# Fitting an antibody to the HicA toxin

How can a binder grip a surface that mixes positive charge with hydrocarbon? On this bacterial HicA family toxin, from a type II toxin-antitoxin system, the site's strands and loops present arginine and lysine alongside valines and a proline. Covering charged groups strips away their water, a cost that new interactions must repay.

Target sequence: MKAADVITSLEGAGWVEVRQAGSHKQFKHPTNPNVVTVPVHGSRDLPIGTLKSIERKSGLTLRP

Starting antibody Fv: VH: QVQLVQSGAEVKKPGASVKVSCKAFGYTFTDHPIHWVRQAPGQGLEWVGWIDPKGGDTNYAQKFQGRVTMTRDTSISTAYMELSRLRSDDTAVYYCARDDGNRLDIDIWGQGTMVTVSS VL: DIQMTQSPSSVSASVGDRVTIACRASESILNFLNWYQQRPGKAPQLLIYAASTLQSGVPSRFSGSGSGTDFTLTINSLQPEDFATYYCQQDLSKPETFGGGTKLEIK

Predicted structure:
Amino acid sequence: MKAADVITSLEGAGWVEVRQAGSHKQFKHPTNPNVVTVPVHGSRDLPIGTLKSIERKSGLTLRP
Amino acid sequence: QVQLVQSGAEVKKPGASVKVSCKAFGYTFTDHPIHWVRQAPGQGLEWVGWIDPKGGDTNYAQKFQGRVTMTRDTSISTAYMELSRLRSDDTAVYYCARDDGNRLDIDIWGQGTMVTVSS
Amino acid sequence: DIQMTQSPSSVSASVGDRVTIACRASESILNFLNWYQQRPGKAPQLLIYAASTLQSGVPSRFSGSGSGTDFTLTINSLQPEDFATYYCQQDLSKPETFGGGTKLEIK
Repeated sequence: MKAADVITSLEGAGWVEVRQAGSHKQFKHPTNPNVVTVPVHGSRDLPIGTLKSIERKSGLTLRP
Repeated sequence: QVQLVQSGAEVKKPGASVKVSCKAFGYTFTDHPIHWVRQAPGQGLEWVGWIDPKGGDTNYAQKFQGRVTMTRDTSISTAYMELSRLRSDDTAVYYCARDDGNRLDIDIWGQGTMVTVSS
Repeated sequence: DIQMTQSPSSVSASVGDRVTIACRASESILNFLNWYQQRPGKAPQLLIYAASTLQSGVPSRFSGSGSGTDFTLTINSLQPEDFATYYCQQDLSKPETFGGGTKLEIK
């Protein structure tokens, strides 16, 4: 799953990009206290460990 | 204990530059961005900019673009702000402040550095 | 840039009073609003983040409320140490911006 698809899913669920540091975008949510970091390295798929961390912190299901 | 310690007061003439240091203690310096905020005498707080010490990425308020440079030395856990072409209205206390790594808001402030610009 | 407007600019109150301070953003900042206290001659200190969450060590007489554009800081039963200047600040977008401050003075 690519970073752009993850970001679209996060934004659709109310997550807002609040900063970018290098290739990493950071997202906050008004009611979820976690910060979600999405590494953006061109069109490469996110590593499975990174995707699972994003799912855990965001509460989203990003894979079917 | 988490602490930011800034360099001492500076007196400068218009047209000069100043470089303020901010040394971090009690936490992993590269995990927390550093904000710089200034306060002119009797005035409110004004955000100058931000540096991410991990990669050195910066973001400056438009008002300071071209006059401010923020750097860091990770080997001594120290952030720097340099302001050039000083004017009398740059007279202020300059604070460094730590961004919380989990909430991404400012949680710890340095003691401030008074910079006085007078002819 | 997101403009932050505080009111009143100053307020006189007595120990034991209840005080409210308003902060308005020029566009929605959701709940990405922080409150700081600055005692005379000292650096600011974080009181409240995410509009309503007290920072660790902050007394429960402080509370924050609001979302979107309109926010309030409330201090119940003022203590002598509460006479200070209070700033709101948005951290949704760069540049981060502060309100003009509200000076709370002893009556």

Residues are numbered sequentially along each chain, not by an antibody scheme. However believable, all structures and binding effects here are computed rather than measured.

## Trial 1

What does light-chain Asp91→Tyr do? The predicted effect is negative. Asp91, in CDR-L3, forms a salt bridge with target Lys28, which neutral tyrosine cannot do. The variant has no reliable pose, so blaming the lost charge is an inference.

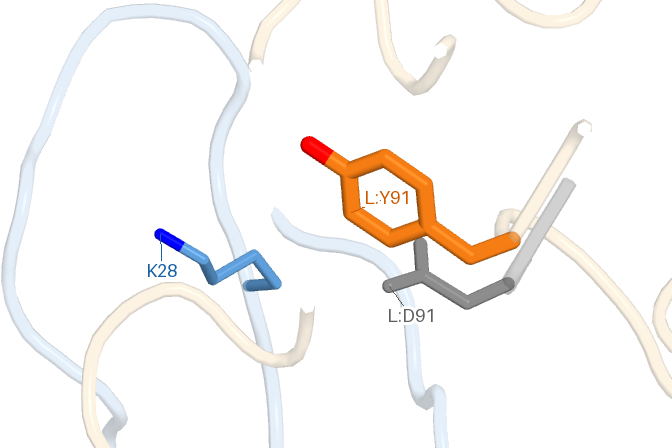
Light-chain Asp91→Tyr beside target Lys28, with the old side chain gray, the new one orange and the target blue. These views use one predicted model apiece and draw its polar contacts as dashes; the discussion ignores those that don't recur across predictions.

## Trial 2

How does heavy-chain Pro33→Glu fare in CDR-H1? It underperforms in silico. Proline only grazes target Arg19, and glutamate's placement is uncertain. An acid could pair with arginine, but proline's rigid ring may matter more by shaping the loop.

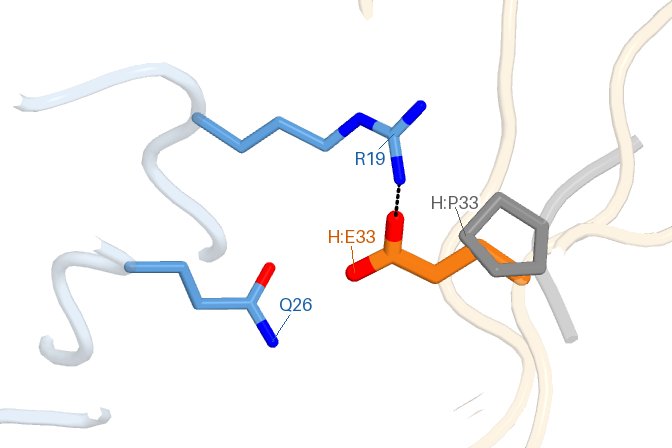
Heavy-chain Pro33→Glu with target Arg19 and Gln26.

## Trial 3

What about the shorter acid, heavy-chain Pro33→Asp? It too is predicted to bind worse, with no dependable pose. Since both acids lose, the likelier cause is proline's removal or the added charge, rather than length.

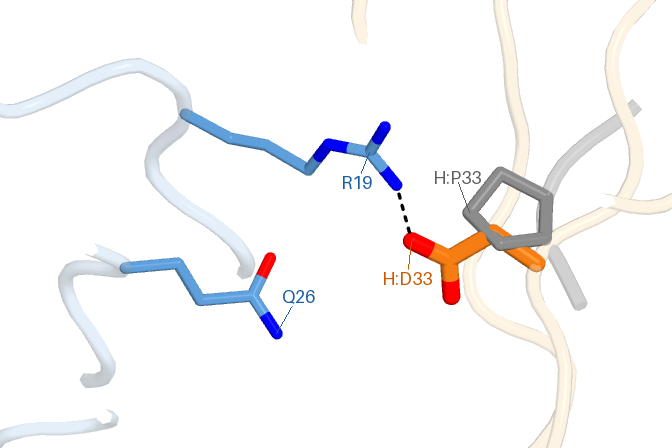
Heavy-chain Pro33→Asp with target Arg19 and Gln26.

## Trial 4

What follows from heavy-chain Asn102→Met and Leu104→Trp with light-chain Phe32→Ser? The calculation strongly disfavors them. Asn102 only skims the target, but Leu104, in CDR-H3, nestles among target Arg19, Gln26, Lys28 and Val35, while Phe32, in CDR-L1, lies against target Lys28, His29 and Pro30.

Tryptophan may be too bulky and serine too small, though the new geometry is uncertain and no mutation is isolated.

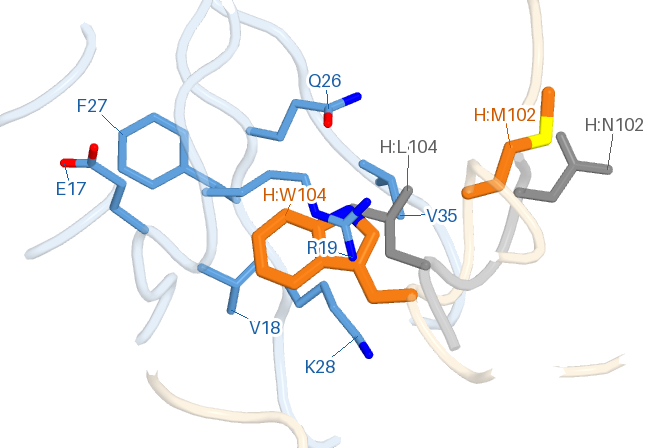
Heavy-chain Leu104→Trp and Asn102→Met, laid onto the earlier pose, with target residues including Arg19, Gln26, Lys28 and Val35.

## Trial 5

How does heavy-chain Asn102→Ser with light-chain Lys94→Glu compare? The pair is predicted to bind better and is carried forward. Lys94, in CDR-L3, holds a positive charge near target Arg19. Its replacement only brushes target Val18 and Arg19, but light-chain Glu96 gains a salt bridge to that arginine.

Ser102 stays marginal, near target Val35. Relief of repulsion is a plausible explanation, although neither mutation is tested alone.

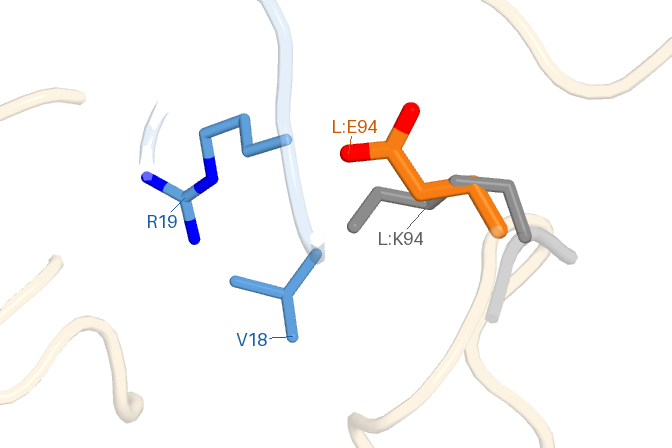
Light-chain Lys94→Glu with target Val18 and Arg19.

## Trial 6

What do heavy-chain Ser102→Trp and Leu104→Met do together? The predicted effect is strongly negative, and the variant cannot be placed reliably. Flexible methionine may fit leucine's niche poorly, or tryptophan may crowd the spot where serine skims target Val35.

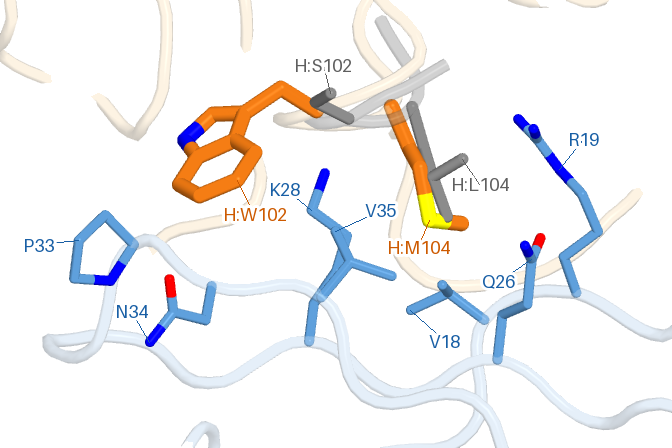
Heavy-chain Leu104→Met and Ser102→Trp with target residues including Arg19, Lys28, Pro33 and Val35.

## Trial 7

How does heavy-chain Trp50→Ser fare with light-chain Phe32→Asp and Glu96→Trp? The set underperforms badly in silico. In the best design so far, Trp50 in CDR-H2 rests against target Arg19, Gln20 and Ala21, Phe32 covers target Lys28 through Pro30, and Glu96 pairs with Arg19.

No trustworthy pose emerges. Losing either aromatic surface or the salt bridge could be responsible.

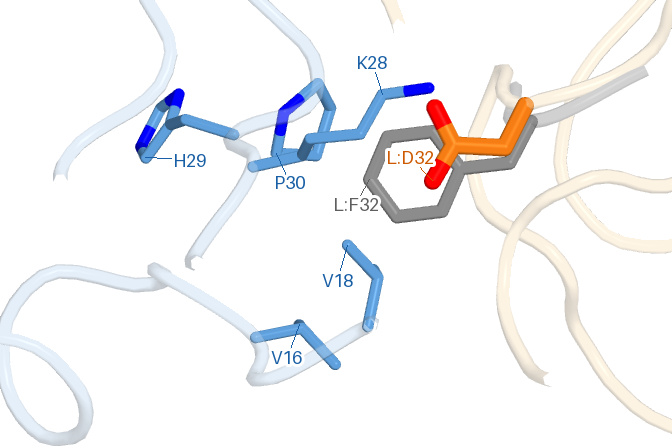
Light-chain Phe32→Asp, laid onto the earlier pose, with target Val16, Val18, Lys28, His29 and Pro30.

## Trial 8

What happens with heavy-chain Leu104→Glu alone? It is predicted to bind far worse, and its position is unresolved. Target Arg19 and Lys28 might seem to invite an acid, but their charged tips sit on hydrocarbon stems. Leucine probably suits those stems and target Val35, whereas glutamate would be costly to bury.

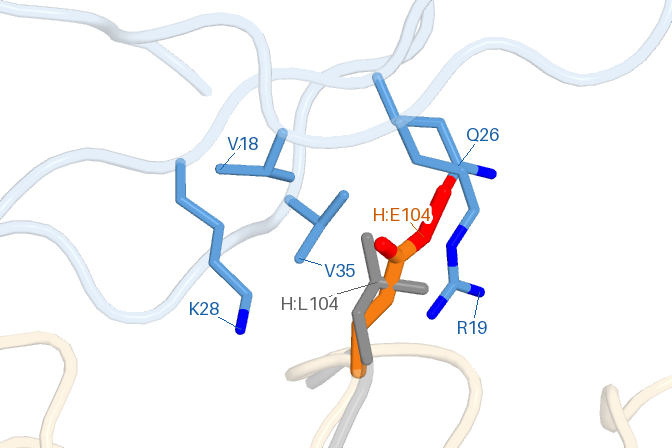
Heavy-chain Leu104→Glu with target Val18, Arg19, Gln26, Lys28 and Val35.

## Trial 9

What does heavy-chain Gly101→Ser do in CDR-H3? The calculation favors it, and it is kept. Glycine has no consistent target contact and serine merely grazes target Val35, so contacts explain little. Serine may steady the loop by restricting its backbone.

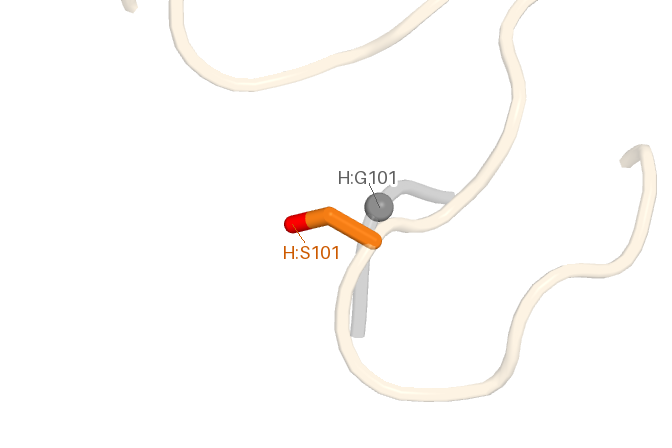
Heavy-chain Gly101→Ser, with no target residue close enough to draw.

## Trial 10

How do heavy-chain Ser102→Asn and Asp105→Ile fare with light-chain Glu94→Gln? The variant outperforms the best design so far in silico, and all three are retained. Asn102 remains peripheral, while Ile105 lightly touches target Lys28 where aspartate has no steady contact. Glu94, by now bridging to target Arg19, gives way to a glutamine with no lasting contact.

The backbone hydrogen bond to target Lys28 shifts from heavy-chain Arg103 to Leu104, and heavy-chain Trp50 loses its packing against target Ala21. A resettled CDR-H3 may outweigh the losses, but no single mutation can take the credit.

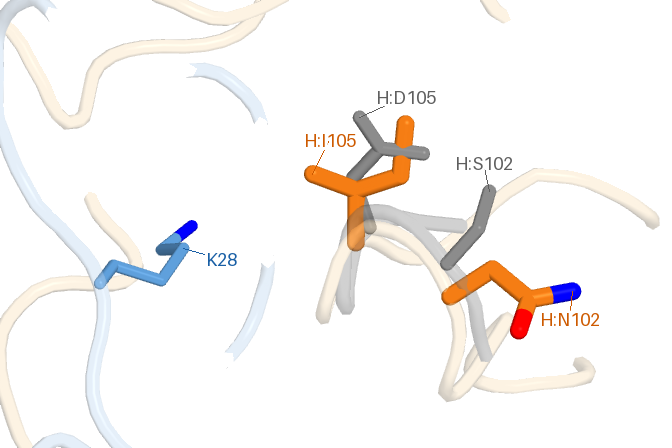
Heavy-chain Ser102→Asn and Asp105→Ile with target Lys28.

## Trial 11

What comes of heavy-chain Ser101→Ala and Arg103→Gln with light-chain Asp91→Glu? Their predicted effect is negative. Ala101 skims target Val35 as serine does, and Gln103 gains a backbone hydrogen bond to target Lys28. However, the longer acid at 91 switches its salt bridge from target Lys28 to Arg19, and light-chain Phe32 loses its packing against target Val16.

The acid's reach may therefore matter as well as its charge, though the other mutations could contribute.

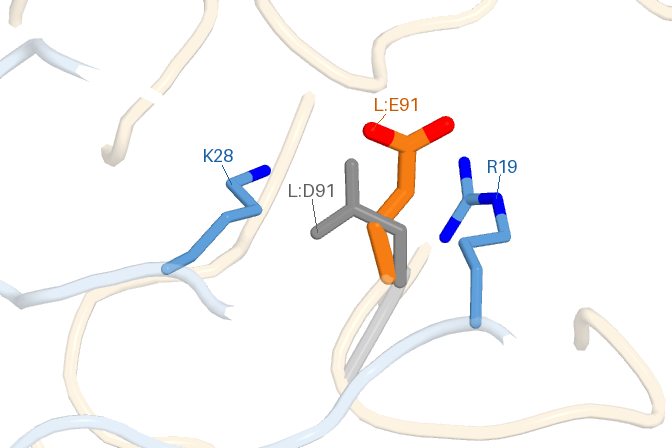
Light-chain Asp91→Glu with target Arg19 and Lys28.

## Trial 12

How does heavy-chain Asn102→Phe fare with light-chain Leu30→Asn and Asn31→Met? The combination is predicted to bind far worse. Positions 102 and 30 make only glancing contacts before and after. Met31 still lies against target Pro30 but lacks asparagine's hydrogen bond to that residue's backbone, a plausible source of the loss.

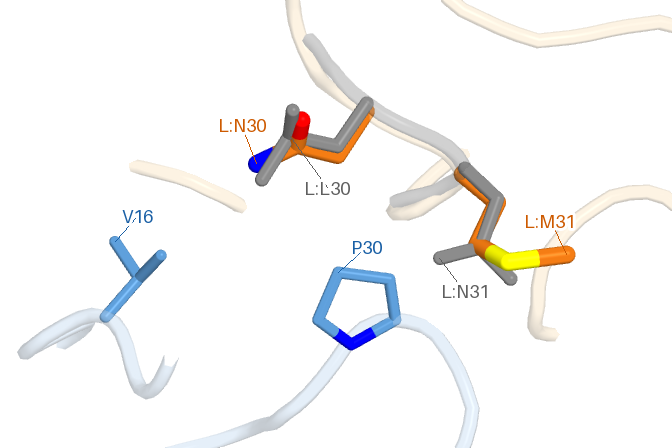
Light-chain Asn31→Met and Leu30→Asn with target Val16 and Pro30.

## Trial 13

What does heavy-chain Asn102→Phe do by itself? The predicted effect is about neutral, and asparagine stays. Asparagine grazes target Val35, and the ring only brushes target Pro33 and Val35. This tolerance points to the light-chain pair as the likely problem in trial 12, without separating the two.

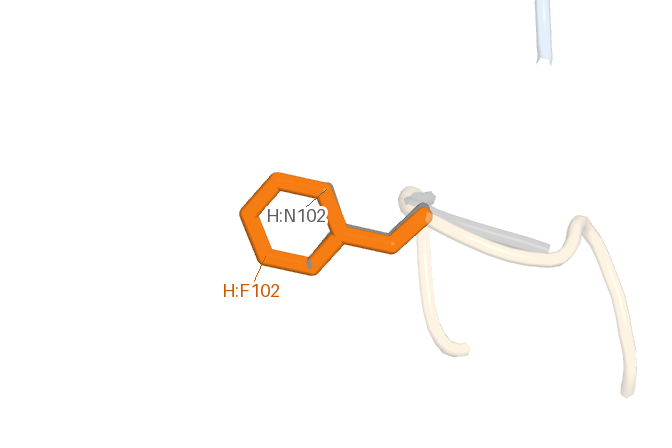
Heavy-chain Asn102→Phe, with no target residue near enough to show.

## Trial 14

What results from heavy-chain Ile105→Val with light-chain Asp91→Phe? The pair is heavily disfavored by the calculation. Target Lys28 loses its salt bridge to Asp91, its light contact with Ile105 and its backbone hydrogen bond with heavy-chain Leu104.

Phe91 only skims target Val18 and Arg19, and new packing of light-chain Leu30 against target Pro30 apparently cannot compensate. As in trial 1, an aromatic ring seems a poor substitute for the acid.

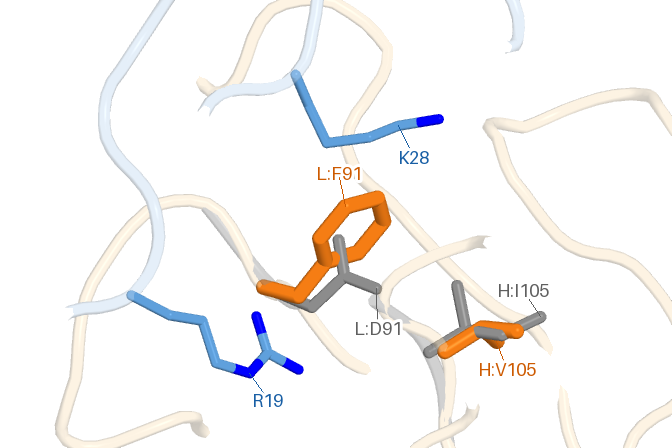
Light-chain Asp91→Phe and heavy-chain Ile105→Val with target Arg19 and Lys28.

## Trial 15

How does heavy-chain Leu104→Thr fare with light-chain Asn31→Lys and Phe32→Asn? The variant underperforms by a wide margin in silico and has no reliable pose. Smaller polar residues replace both Leu104 and Phe32, whose ring now also covers target Val16 and Val18. Lysine replaces a hydrogen-bonding amide with positive charge near a basic site. Any of these could hurt.

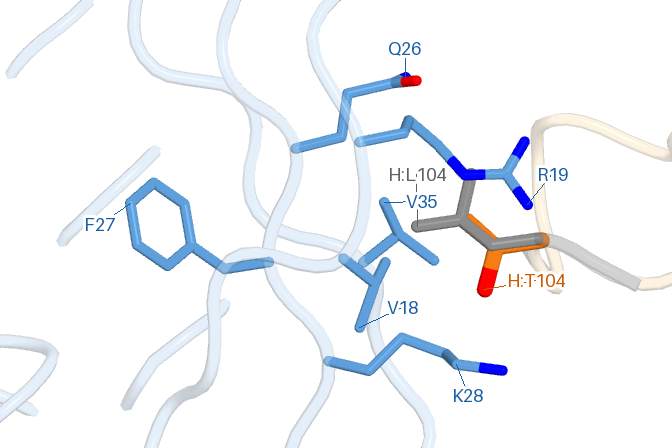
Heavy-chain Leu104→Thr, laid onto the earlier pose, with target residues including Arg19, Gln26, Lys28 and Val35.

## Trial 16

What does heavy-chain Leu104→Glu do now that its loop has changed? The predicted effect is again strongly negative. Leucine here has the same packing partners as in trial 8, plus the backbone hydrogen bond to target Lys28. Glutamate cannot be placed with confidence, but the repeated result suggests that this niche prefers hydrocarbon in either setting.

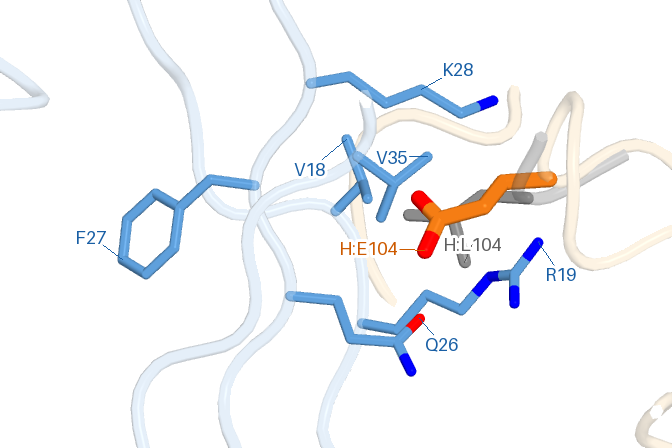
Heavy-chain Leu104→Glu with target Val18, Arg19, Gln26, Phe27, Lys28 and Val35.

## What the target wants

The best design overall comes from trial 10 and differs from the start by heavy-chain Gly101→Ser and Asp105→Ile and light-chain Lys94→Gln. It is predicted to bind far better than the start, with moderate confidence in the modelled interface.

Final design: VH: QVQLVQSGAEVKKPGASVKVSCKAFGYTFTDHPIHWVRQAPGQGLEWVGWIDPKGGDTNYAQKFQGRVTMTRDTSISTAYMELSRLRSDDTAVYYCARDDSNRLIIDIWGQGTMVTVSS VL: DIQMTQSPSSVSASVGDRVTIACRASESILNFLNWYQQRPGKAPQLLIYAASTLQSGVPSRFSGSGSGTDFTLTINSLQPEDFATYYCQQDLSQPETFGGGTKLEIK

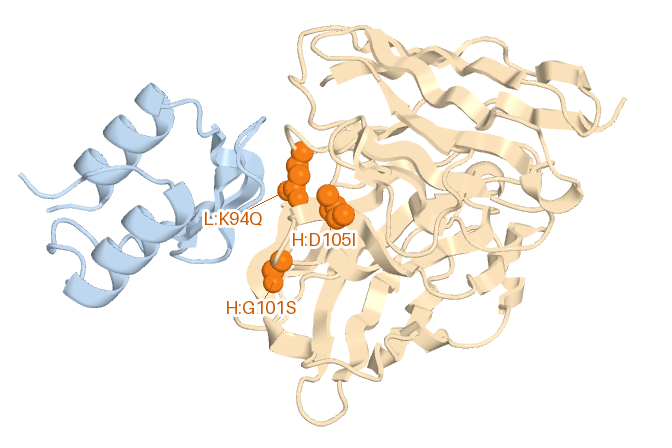
The final complex, with the target pale blue, the binder pale orange and side chains that differ from the start as orange spheres.

The predictions favor nonpolar packing flanked by well-placed acids. Heavy-chain Leu104 fits among target Arg19, Gln26, Lys28 and Val35. Aromatic light-chain Phe32 covers target Val16, Val18 and Lys28 through Pro30, while heavy-chain Trp50 lies against Arg19.

Light-chain Asp91 pairs with target Lys28, and heavy-chain Asp99 and light-chain Glu96 pair with target Arg19. Light-chain Asn31 and heavy-chain Asp57 hydrogen-bond to the target backbone at Pro30 and Gly22, respectively, and heavy-chain Asp52 rests against target Ala21. These heavy-chain aspartates are never varied.

The calculation also favors serine over glycine at heavy-chain 101 and, in combination, isoleucine at heavy-chain 105 with glutamine at light-chain 94. It argues against acids at heavy-chain 33 or 104 and aromatics at light-chain 91. Less directly, it disfavors small polar residues at light-chain 32, losing the amide at light-chain 31 and positive charge at light-chain 94.